User: The target is a META domain-containing protein from Paracoccus: MTLTRTLAALAAAAALAACQDAGERSVAMLRPGSSFTVARIDGAPAPAGVTFEVGEGSRVTGRAPCNRYSGQLTESGGAMTVSGTVMTRMACGEADRMMAETRFGIALGSVTAARRTGEGIALTDPEGRERLGLVPAGGQ

The starting binder is a nanobody: EVQLVESGGGLVQPGRSLTLSCAASGFTVEFGTSGWYRQAPGKQRELVAAIDDRHTAYADSVKGRFTISRDNAKNSIYLQMNSLRPEDTALYYCAAQRYGRFQWYWGQGTQVTVSS

A model of the two together, with the target as the first chain:
């Protein structure tokens, strides 16, 4: 009896703390008009010029390491996705950019949430791992 | 339906070679980018090699030892792995993406184990 009530109280407190931490929805961090540089892909520095821009209707556009891309940001049940993505087909020219574009595409396709960081926003996978590190676009 | 099926994995001694194959259906390898990824236990999946119609690319850890290729007539992608080391032990995945599309397709993986 006492142990069950104590566990219920601790569980309720933990649930309230978790709810408060998740109070800001991912789409609120990525509102239309938001513009970011992608600073990191899977924890490593991204090539210069990789961007993530959110436009009207939560349309996402930007530069991947080699190509331009677009997609649609949606959020349902607390999870975000960038879906319906398409890319131009330009020559990469460099092997390191080809590797980075492959990593970028896979990372972007895996994200389910956004989390604020000290420098901007991390886009994370279902396990909470940062897949893309975004910083606000500003004079880069 | 896109389907990628890897084969050729196994247990080998250090210094030996293996060839991995990936047979594609529902996807034409000539009109896309293909790659090999690997995942060791407790590690993140890492890109090993990639190929498109103009370029090949390799992770630094495998340059000079691994060669990616493709056979458009057989709709297949290969990874020749020479001078294998224990740190190459991993589950190896074939992955592919159509040009102009962002979605990647994955196989089930084939295990490569390098040990004495």
């Amino acid at each position: 009896m006492t142990l069950t009530r104590t566990l219920a109280a601790l569980a309720a407190a933990a649930a309230l703390a978790a709810c408060q931490d998740a109070g800001e929805r991912s789409v609120a961090m990525l509102r239309p008009g938001s513009s970011f540089t992608v600073a990191r892909i899977d924890g490593a520095p991204a090539p210069a010029g990789v961007t993530f821009e959110v436009g009207e209707g939560s349309r996402v556009t930007g530069r991947a390491p080699c190509n331009r891309y677009s997609g649609q940001l949606t959020e349902s049940g607390g999870a975000m996705t960038v879906s319906g993505t398409v890319m131009t087909r330009m020559a990469c020219g460099e092997a390191d950019r080809m590797m980075a574009e492959t990593r970028f595409g896979i990372a972007l396709g895996s994200v389910t949430a956004a989390r604020r960081t000290g420098e901007g926003i991390a886009l994370t996978d279902p396990e909470g791992r940062e897949r893309l590190g975004l910083v606000p676009a500003g004079g880069q | 339906e896109v389907q990628l099926v890897e084969s050729g994995g196994g247990l080998v001694q250090p210094g030996r070679s293996l060839t991995l194959s990936c047979a594609a259906s529902g996807f034409t390898v000539e009109f896309g980018t293909s790659g090999w990824y690997r995942q060791a236990p407790g590690k993140q999946r890492e890109l090993v090699a990639a190929i498109d119609d103009r370029h090949t690319a390799y992770a630094d850890s495998v340059k000079g030892r691994f060669t990616i290729s493709r056979d458009n007539a057989k709709n297949s992608i290969y990874l020749q792995m020479n001078s294998l080391r224990p740190e190459d032990t991993a589950l190896y995945y074939c992955a592919a993406q159509r040009y102009g599309r962002f979605q990647w397709y994955w196989g089930q993986g084939t295990q490569v184990t390098v040990s004495s």

Where do they meet?

Expert: The nanobody covers a helical stretch of the target, around A95 to L108, and the preceding loop. Its CDR2 sits against target M98 and M99, while CDR3 reaches target Y69, M87 and I106. Numbering is sequential along each chain and follows no antibody scheme. All structures and outcomes here are computed predictions, untested by experiment. Each variant is built on the best design so far, the incumbent, and compared with it.

User: Binder W104, in CDR3, rests on target T102 and I106. Following W104->F, how does predicted binding compare with the start?

Expert: It is predicted to be worse, so tryptophan stays. The variant has no reliable pose from which to read contacts. The smaller ring may cover the helix less well, but that is a guess.

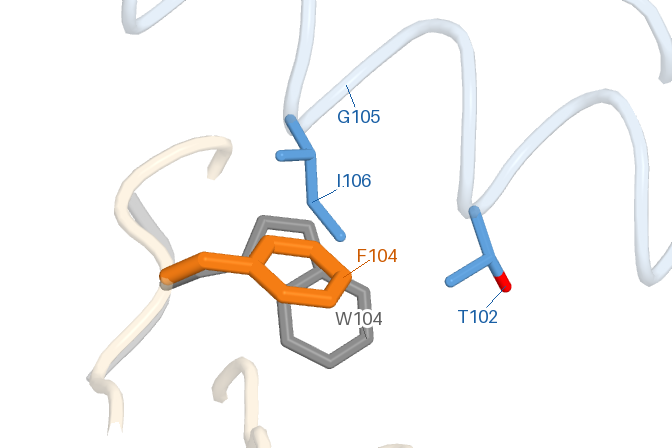
Binder W104->F beside target T102, G105 and I106, with the old side chain gray, the new one orange and target residues blue. Here and below, any dashes link polar atoms that lie close in one sampled model; the text follows the consensus of the predictions, so the two can differ.

User: Binder D52, in CDR2, lies against target M98. Does D52->N cost any binding?

Expert: No, it brings a large predicted gain and becomes the incumbent. N52 still touches target M98, while binder F102 adds contact with target A64 and a backbone hydrogen bond to T85. A neutral amide is probably easier to bury beside methionine than a charged carboxylate.

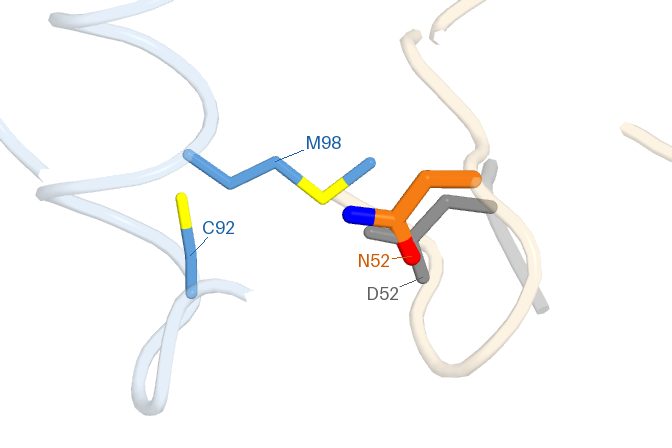
Binder D52->N with target C92 and M98.

User: Binder Y99, in CDR3, leans on target R89 and hydrogen-bonds to it. Does the Y99->D variant bind less or more avidly?

Expert: About equally, by prediction, so Y99 stays. Aspartate forms a salt bridge with target R89, which may only repay the lost ring contact and hydrogen bond. Binder F102 also loses touch with target A64.

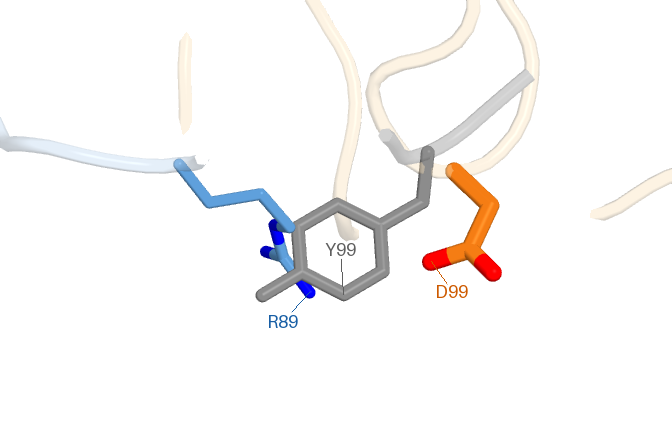
Binder Y99->D with target R89.

User: Binder F102, in CDR3, nestles among target A64, Y69, T85, M87, E101, F104 and G105. In which direction does F102->M push binding?

Expert: Predicted binding hardly moves, and F102 stays. Methionine touches target Y69, T85, M87, F104 and L108, though the backbone hydrogen bond to T85 goes. A flexible nonpolar chain seems an adequate substitute in this largely hydrophobic pocket.

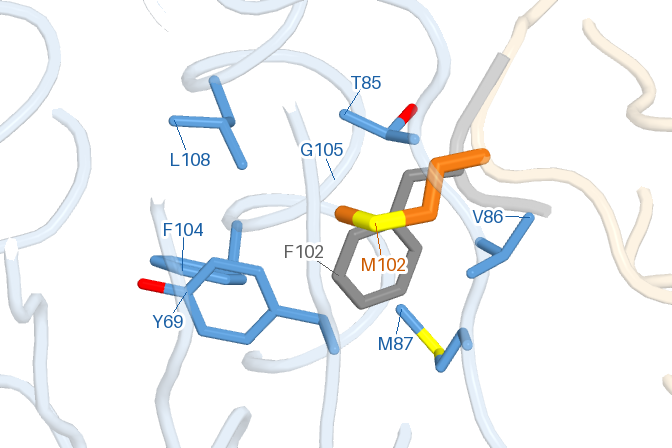
Binder F102->M among target Y69, T85, M87, F104 and L108.

User: With N52 in place, binder W104 still contacts target T102 and I106. Is binding increased, decreased or unchanged by W104->F now?

Expert: Essentially unchanged in the prediction, so W104 remains. Phenylalanine touches both residues plus target G105, while binder F102 loses its backbone hydrogen bond to target T85. The same swap hurt earlier, so the improved interface may depend less on the larger ring.

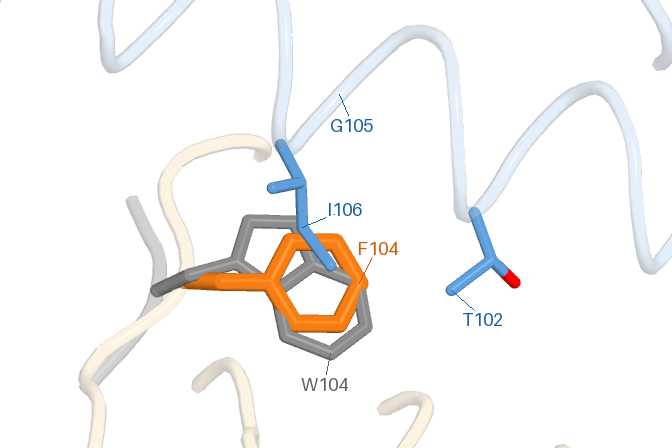
Binder W104->F with target T102, G105 and I106.

User: Binder G100, in CDR3, shares a backbone-to-backbone hydrogen bond with target M87. Is the G100->Q variant predicted to be the better binder?

Expert: No, it is predicted to be comparable, and glycine stays. Glutamine finds no lasting contact, and binder H55 loses a hydrogen bond to the backbone of target C92. A salt bridge gained between binder D53 and target R89 may compensate.

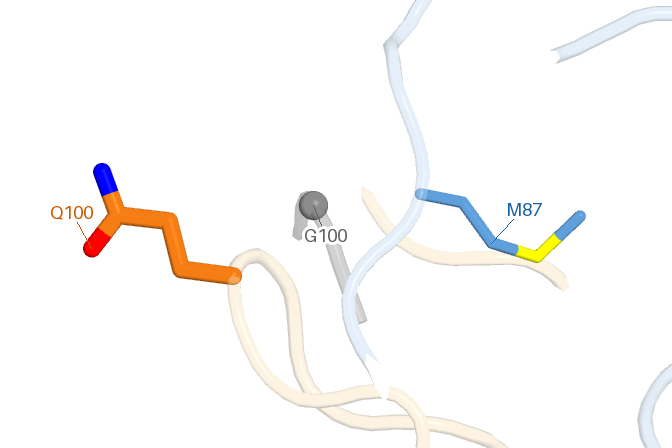
Binder G100->Q with target M87.

User: Binder A57, in CDR2, sits against target A95 and M99. Following A57->I, how does the variant compare with the incumbent?

Expert: It is predicted to bind worse and is dropped. Isoleucine adds target M98, but binder L47 loses target T102 and binder H55 loses its bond to the target C92 backbone. The extra bulk may nudge neighboring residues away from the target.

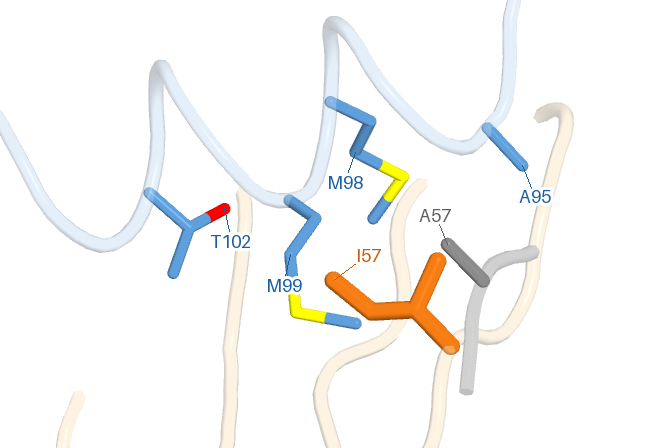
Binder A57->I with target A95, M98, M99 and T102.

User: Does A57->S, at that same contact with target A95 and M99, cost any binding?

Expert: Yes, the predicted loss is large, so alanine stays. Serine keeps both contacts and adds a hydrogen bond to the backbone of target A95. That bond probably fails to repay the cost of stripping water from a hydroxyl in a nonpolar spot.

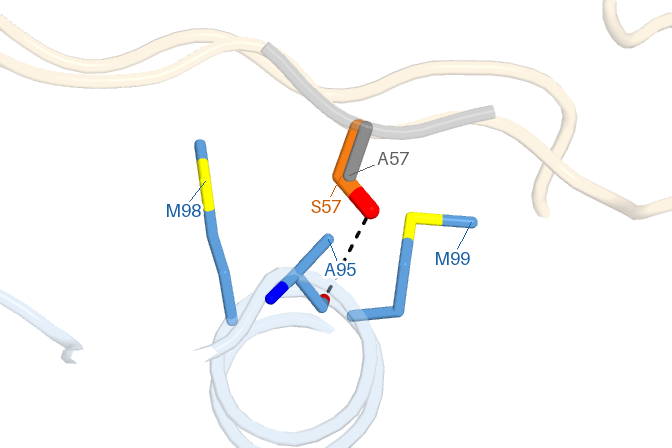
Binder A57->S with target A95, M98 and M99.

User: Binder F102 occupies the pocket around target Y69, M87 and F104. Does the F102->K variant bind less or more avidly?

Expert: Far less avidly, by prediction, and it is dropped. No dependable pose emerges, so its contacts are unknown. Since methionine is tolerated, burying a charge is a likelier problem than losing the ring.

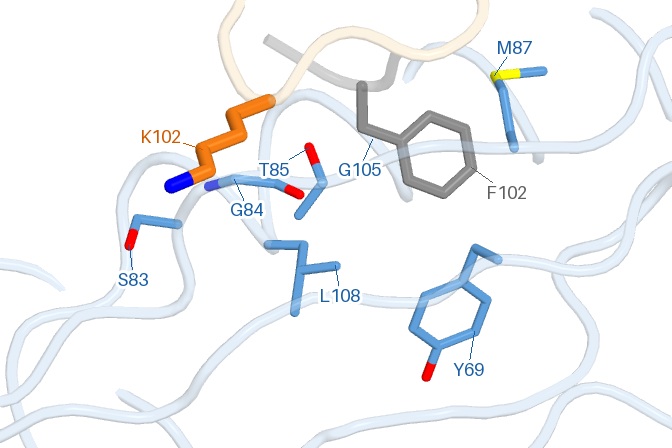
Binder F102->K, laid onto the earlier design's pose, with target Y69, T85, M87, G105 and L108.

User: Binder R101, in CDR3, only grazes target T85, V86 and M87. Which way does R101->T push binding?

Expert: Upward in the prediction, so T101 joins N52 in the incumbent. Threonine makes no persistent target contact, and binder F102 loses target A64, so the contacts do not explain the gain. A short, branched residue might help steady the loop.

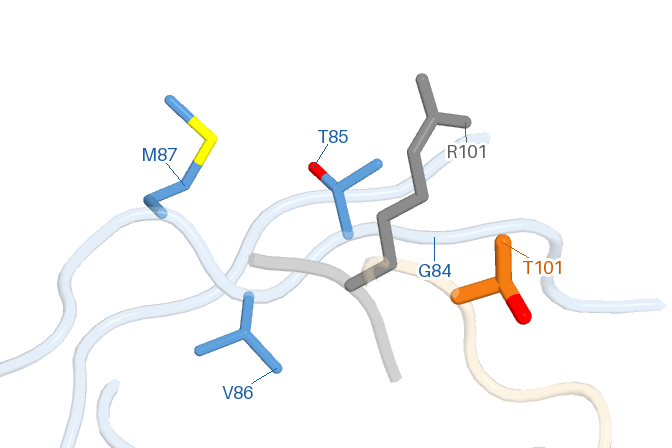
Binder R101->T with target G84, T85, V86 and M87.

User: In this incumbent, binder F102 touches target Y69, T85 and L108. Classify the effect of F102->Y on binding as increased, decreased or unchanged.

Expert: Roughly unchanged, as modelled, so F102 stays. Tyrosine keeps those contacts and adds target M87, F104 and G105, a backbone hydrogen bond to T85 and a hydrogen bond to E101. The cost of partly burying its hydroxyl may cancel these additions.

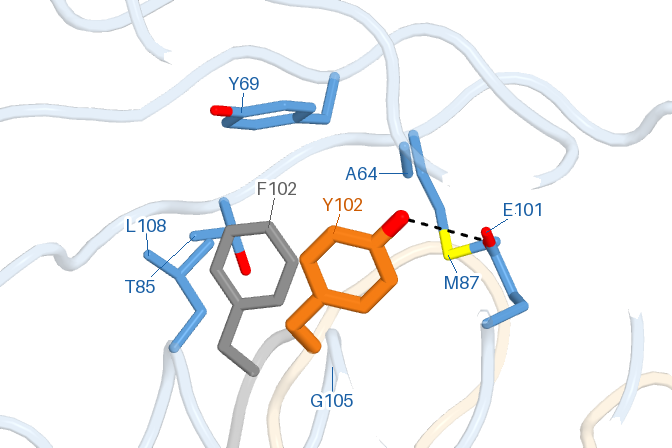
Binder F102->Y with target Y69, T85, M87, E101 and L108.

User: Binder Y58, in CDR2, just brushes target M99. Is the Y58->N variant predicted to bind better?

Expert: No, predicted binding is comparable, and Y58 is kept. Asparagine makes the same marginal contact, which suggests that neither side chain contributes much to the interface.

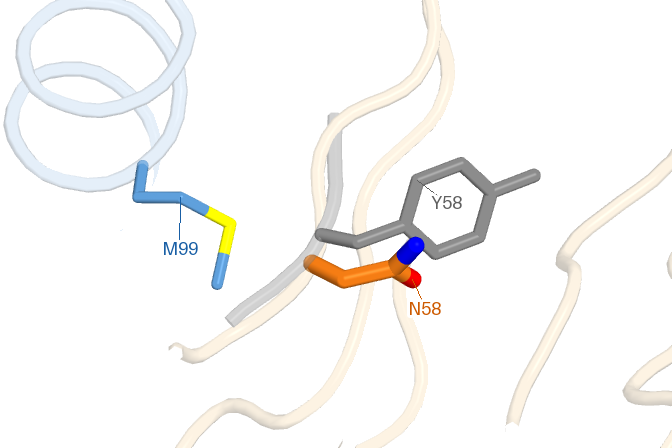
Binder Y58->N with target M99.

User: Binder H55, in CDR2, lies against target C92 and M98. Following H55->I, how does binding compare with the incumbent's?

Expert: It is predicted to be better, and I55 is carried forward. Isoleucine touches target G93, E94 and M98. Binder T33 and A50 now reach M98 as binder A57 leaves it, and binder N52 hydrogen-bonds to the target C92 backbone. The nonpolar side chain probably helps the binder settle around that methionine.

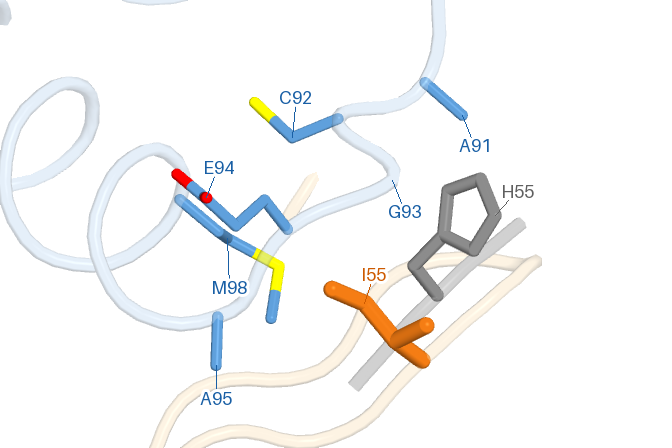
Binder H55->I with target C92, G93, E94 and M98.

User: Binder A57 still meets target A95 and M99. Does A57->V cost anything in binding?

Expert: Yes, predicted binding falls sharply, and alanine stays. Like isoleucine, valine adds target M98 while binder L47 loses target T102. Crowding by a branched side chain is plausible, though size alone cannot explain the steeper loss, and the two swaps are made on different incumbents.

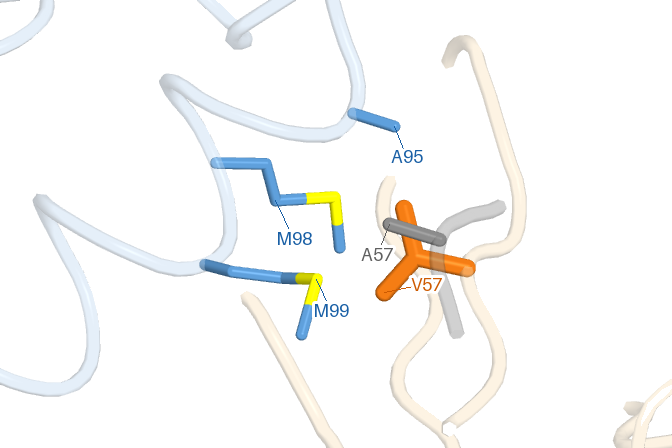
Binder A57->V with target A95, M98 and M99.

User: Binder W104 covers target T102 and I106. Does the W104->Y variant bind less or more avidly?

Expert: About as avidly in the prediction, so W104 remains. Tyrosine keeps both contacts and adds target G105, while binder Y99 gains a backbone hydrogen bond to target R89. In this background, a smaller aromatic ring apparently covers the helix well enough.

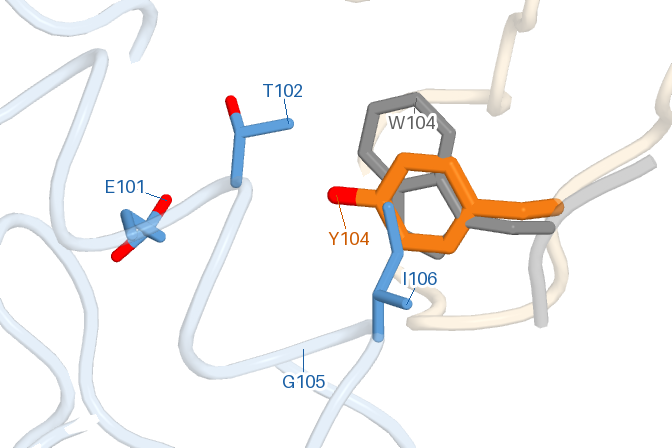
Binder W104->Y with target E101, T102, G105 and I106.

User: Binder A50, in CDR2, touches target M98. In which direction does A50->V push binding?

Expert: Computed binding stays about level, and A50 is kept. Valine reaches target M99 and T102 as well as M98. There seems to be room for it, but the added contact brings no evident benefit.

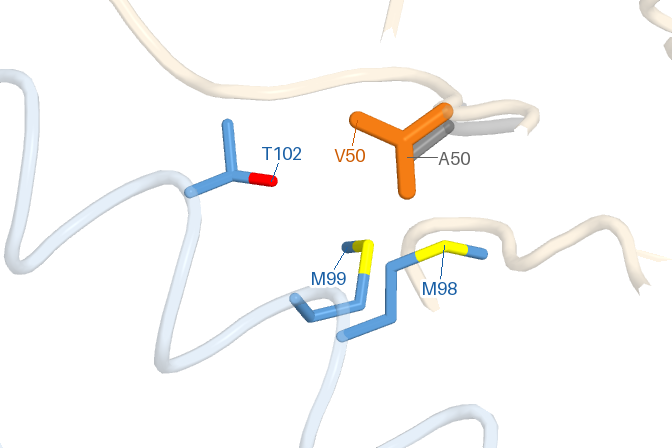
Binder A50->V with target M98, M99 and T102.

User: Binder F102 now contacts target A64, Y69, T85, M87, F104, G105 and L108, with a backbone hydrogen bond to T85. With I55 present, does F102->Y leave binding increased, decreased or unchanged?

Expert: Again about unchanged by prediction, so phenylalanine stays. Tyrosine gives up target L108 for contact and a hydrogen bond with E101, apparently an even trade.

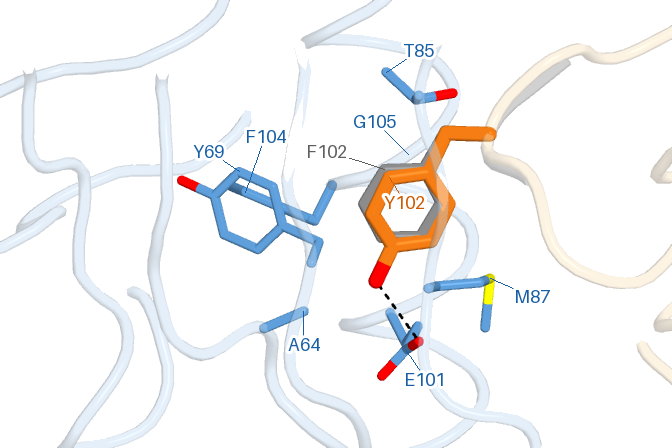
Binder F102->Y with target A64, Y69, M87, E101 and F104.

User: Binder N52 touches target M98 and hydrogen-bonds to the backbone of target C92. Is the N52->F variant predicted to be the better binder?

Expert: No, it is predicted to be far worse, and N52 stays. Phenylalanine touches target A91 and M98 but loses the hydrogen bond. Although binder T101 gains target T85, binder T33 and A50 lose target M98, and binder R54 loses target A91. The ring probably disrupts a closely fitted patch.

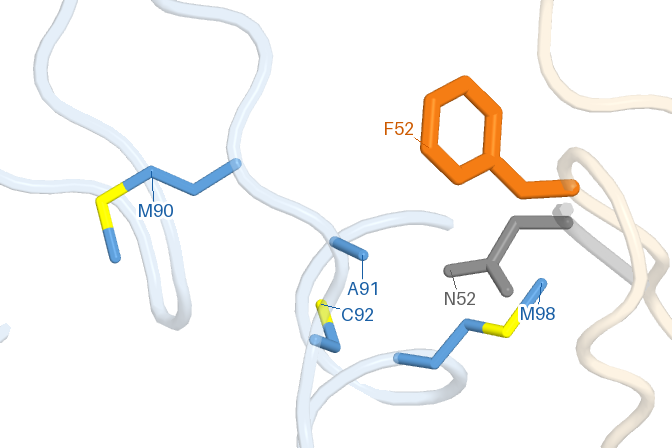
Binder N52->F with target M90, A91, C92 and M98.

User: Which design is best overall?

Expert: The one carrying D52->N/H55->I/R101->T, which has a confidently modelled interface and is predicted to bind far better than the start. Its sequence is: EVQLVESGGGLVQPGRSLTLSCAASGFTVEFGTSGWYRQAPGKQRELVAAINDRITAYADSVKGRFTISRDNAKNSIYLQMNSLRPEDTALYYCAAQRYGTFQWYWGQGTQVTVSS

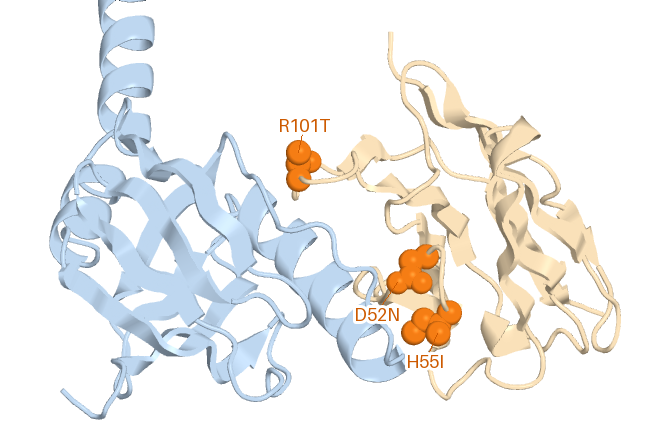
The whole final complex, with the target pale blue, the binder pale orange and the side chains that differ from the start as orange spheres.

User: What does this target want from a binder?

Expert: The predictions favor a close, uncharged fit around target M98 and M99. In the binder, that means asparagine at 52 to bond with the target C92 backbone, nonpolar isoleucine at 55, and small alanine at 57, with framework L47 against the helix.

In CDR3, they favor phenylalanine, tyrosine or methionine at 102 for the pocket by target Y69, M87 and F104, and threonine over arginine at 101. An aromatic residue at binder 104 covers target T102 and I106, with tryptophan the safest across backgrounds. Binder positions 50, 58, 99 and 100 each tolerate the one swap tried.

The binder choices to avoid, on these predictions, are aspartate or a bulky ring at 52, a hydroxyl or branched side chain at 57, and lysine at 102.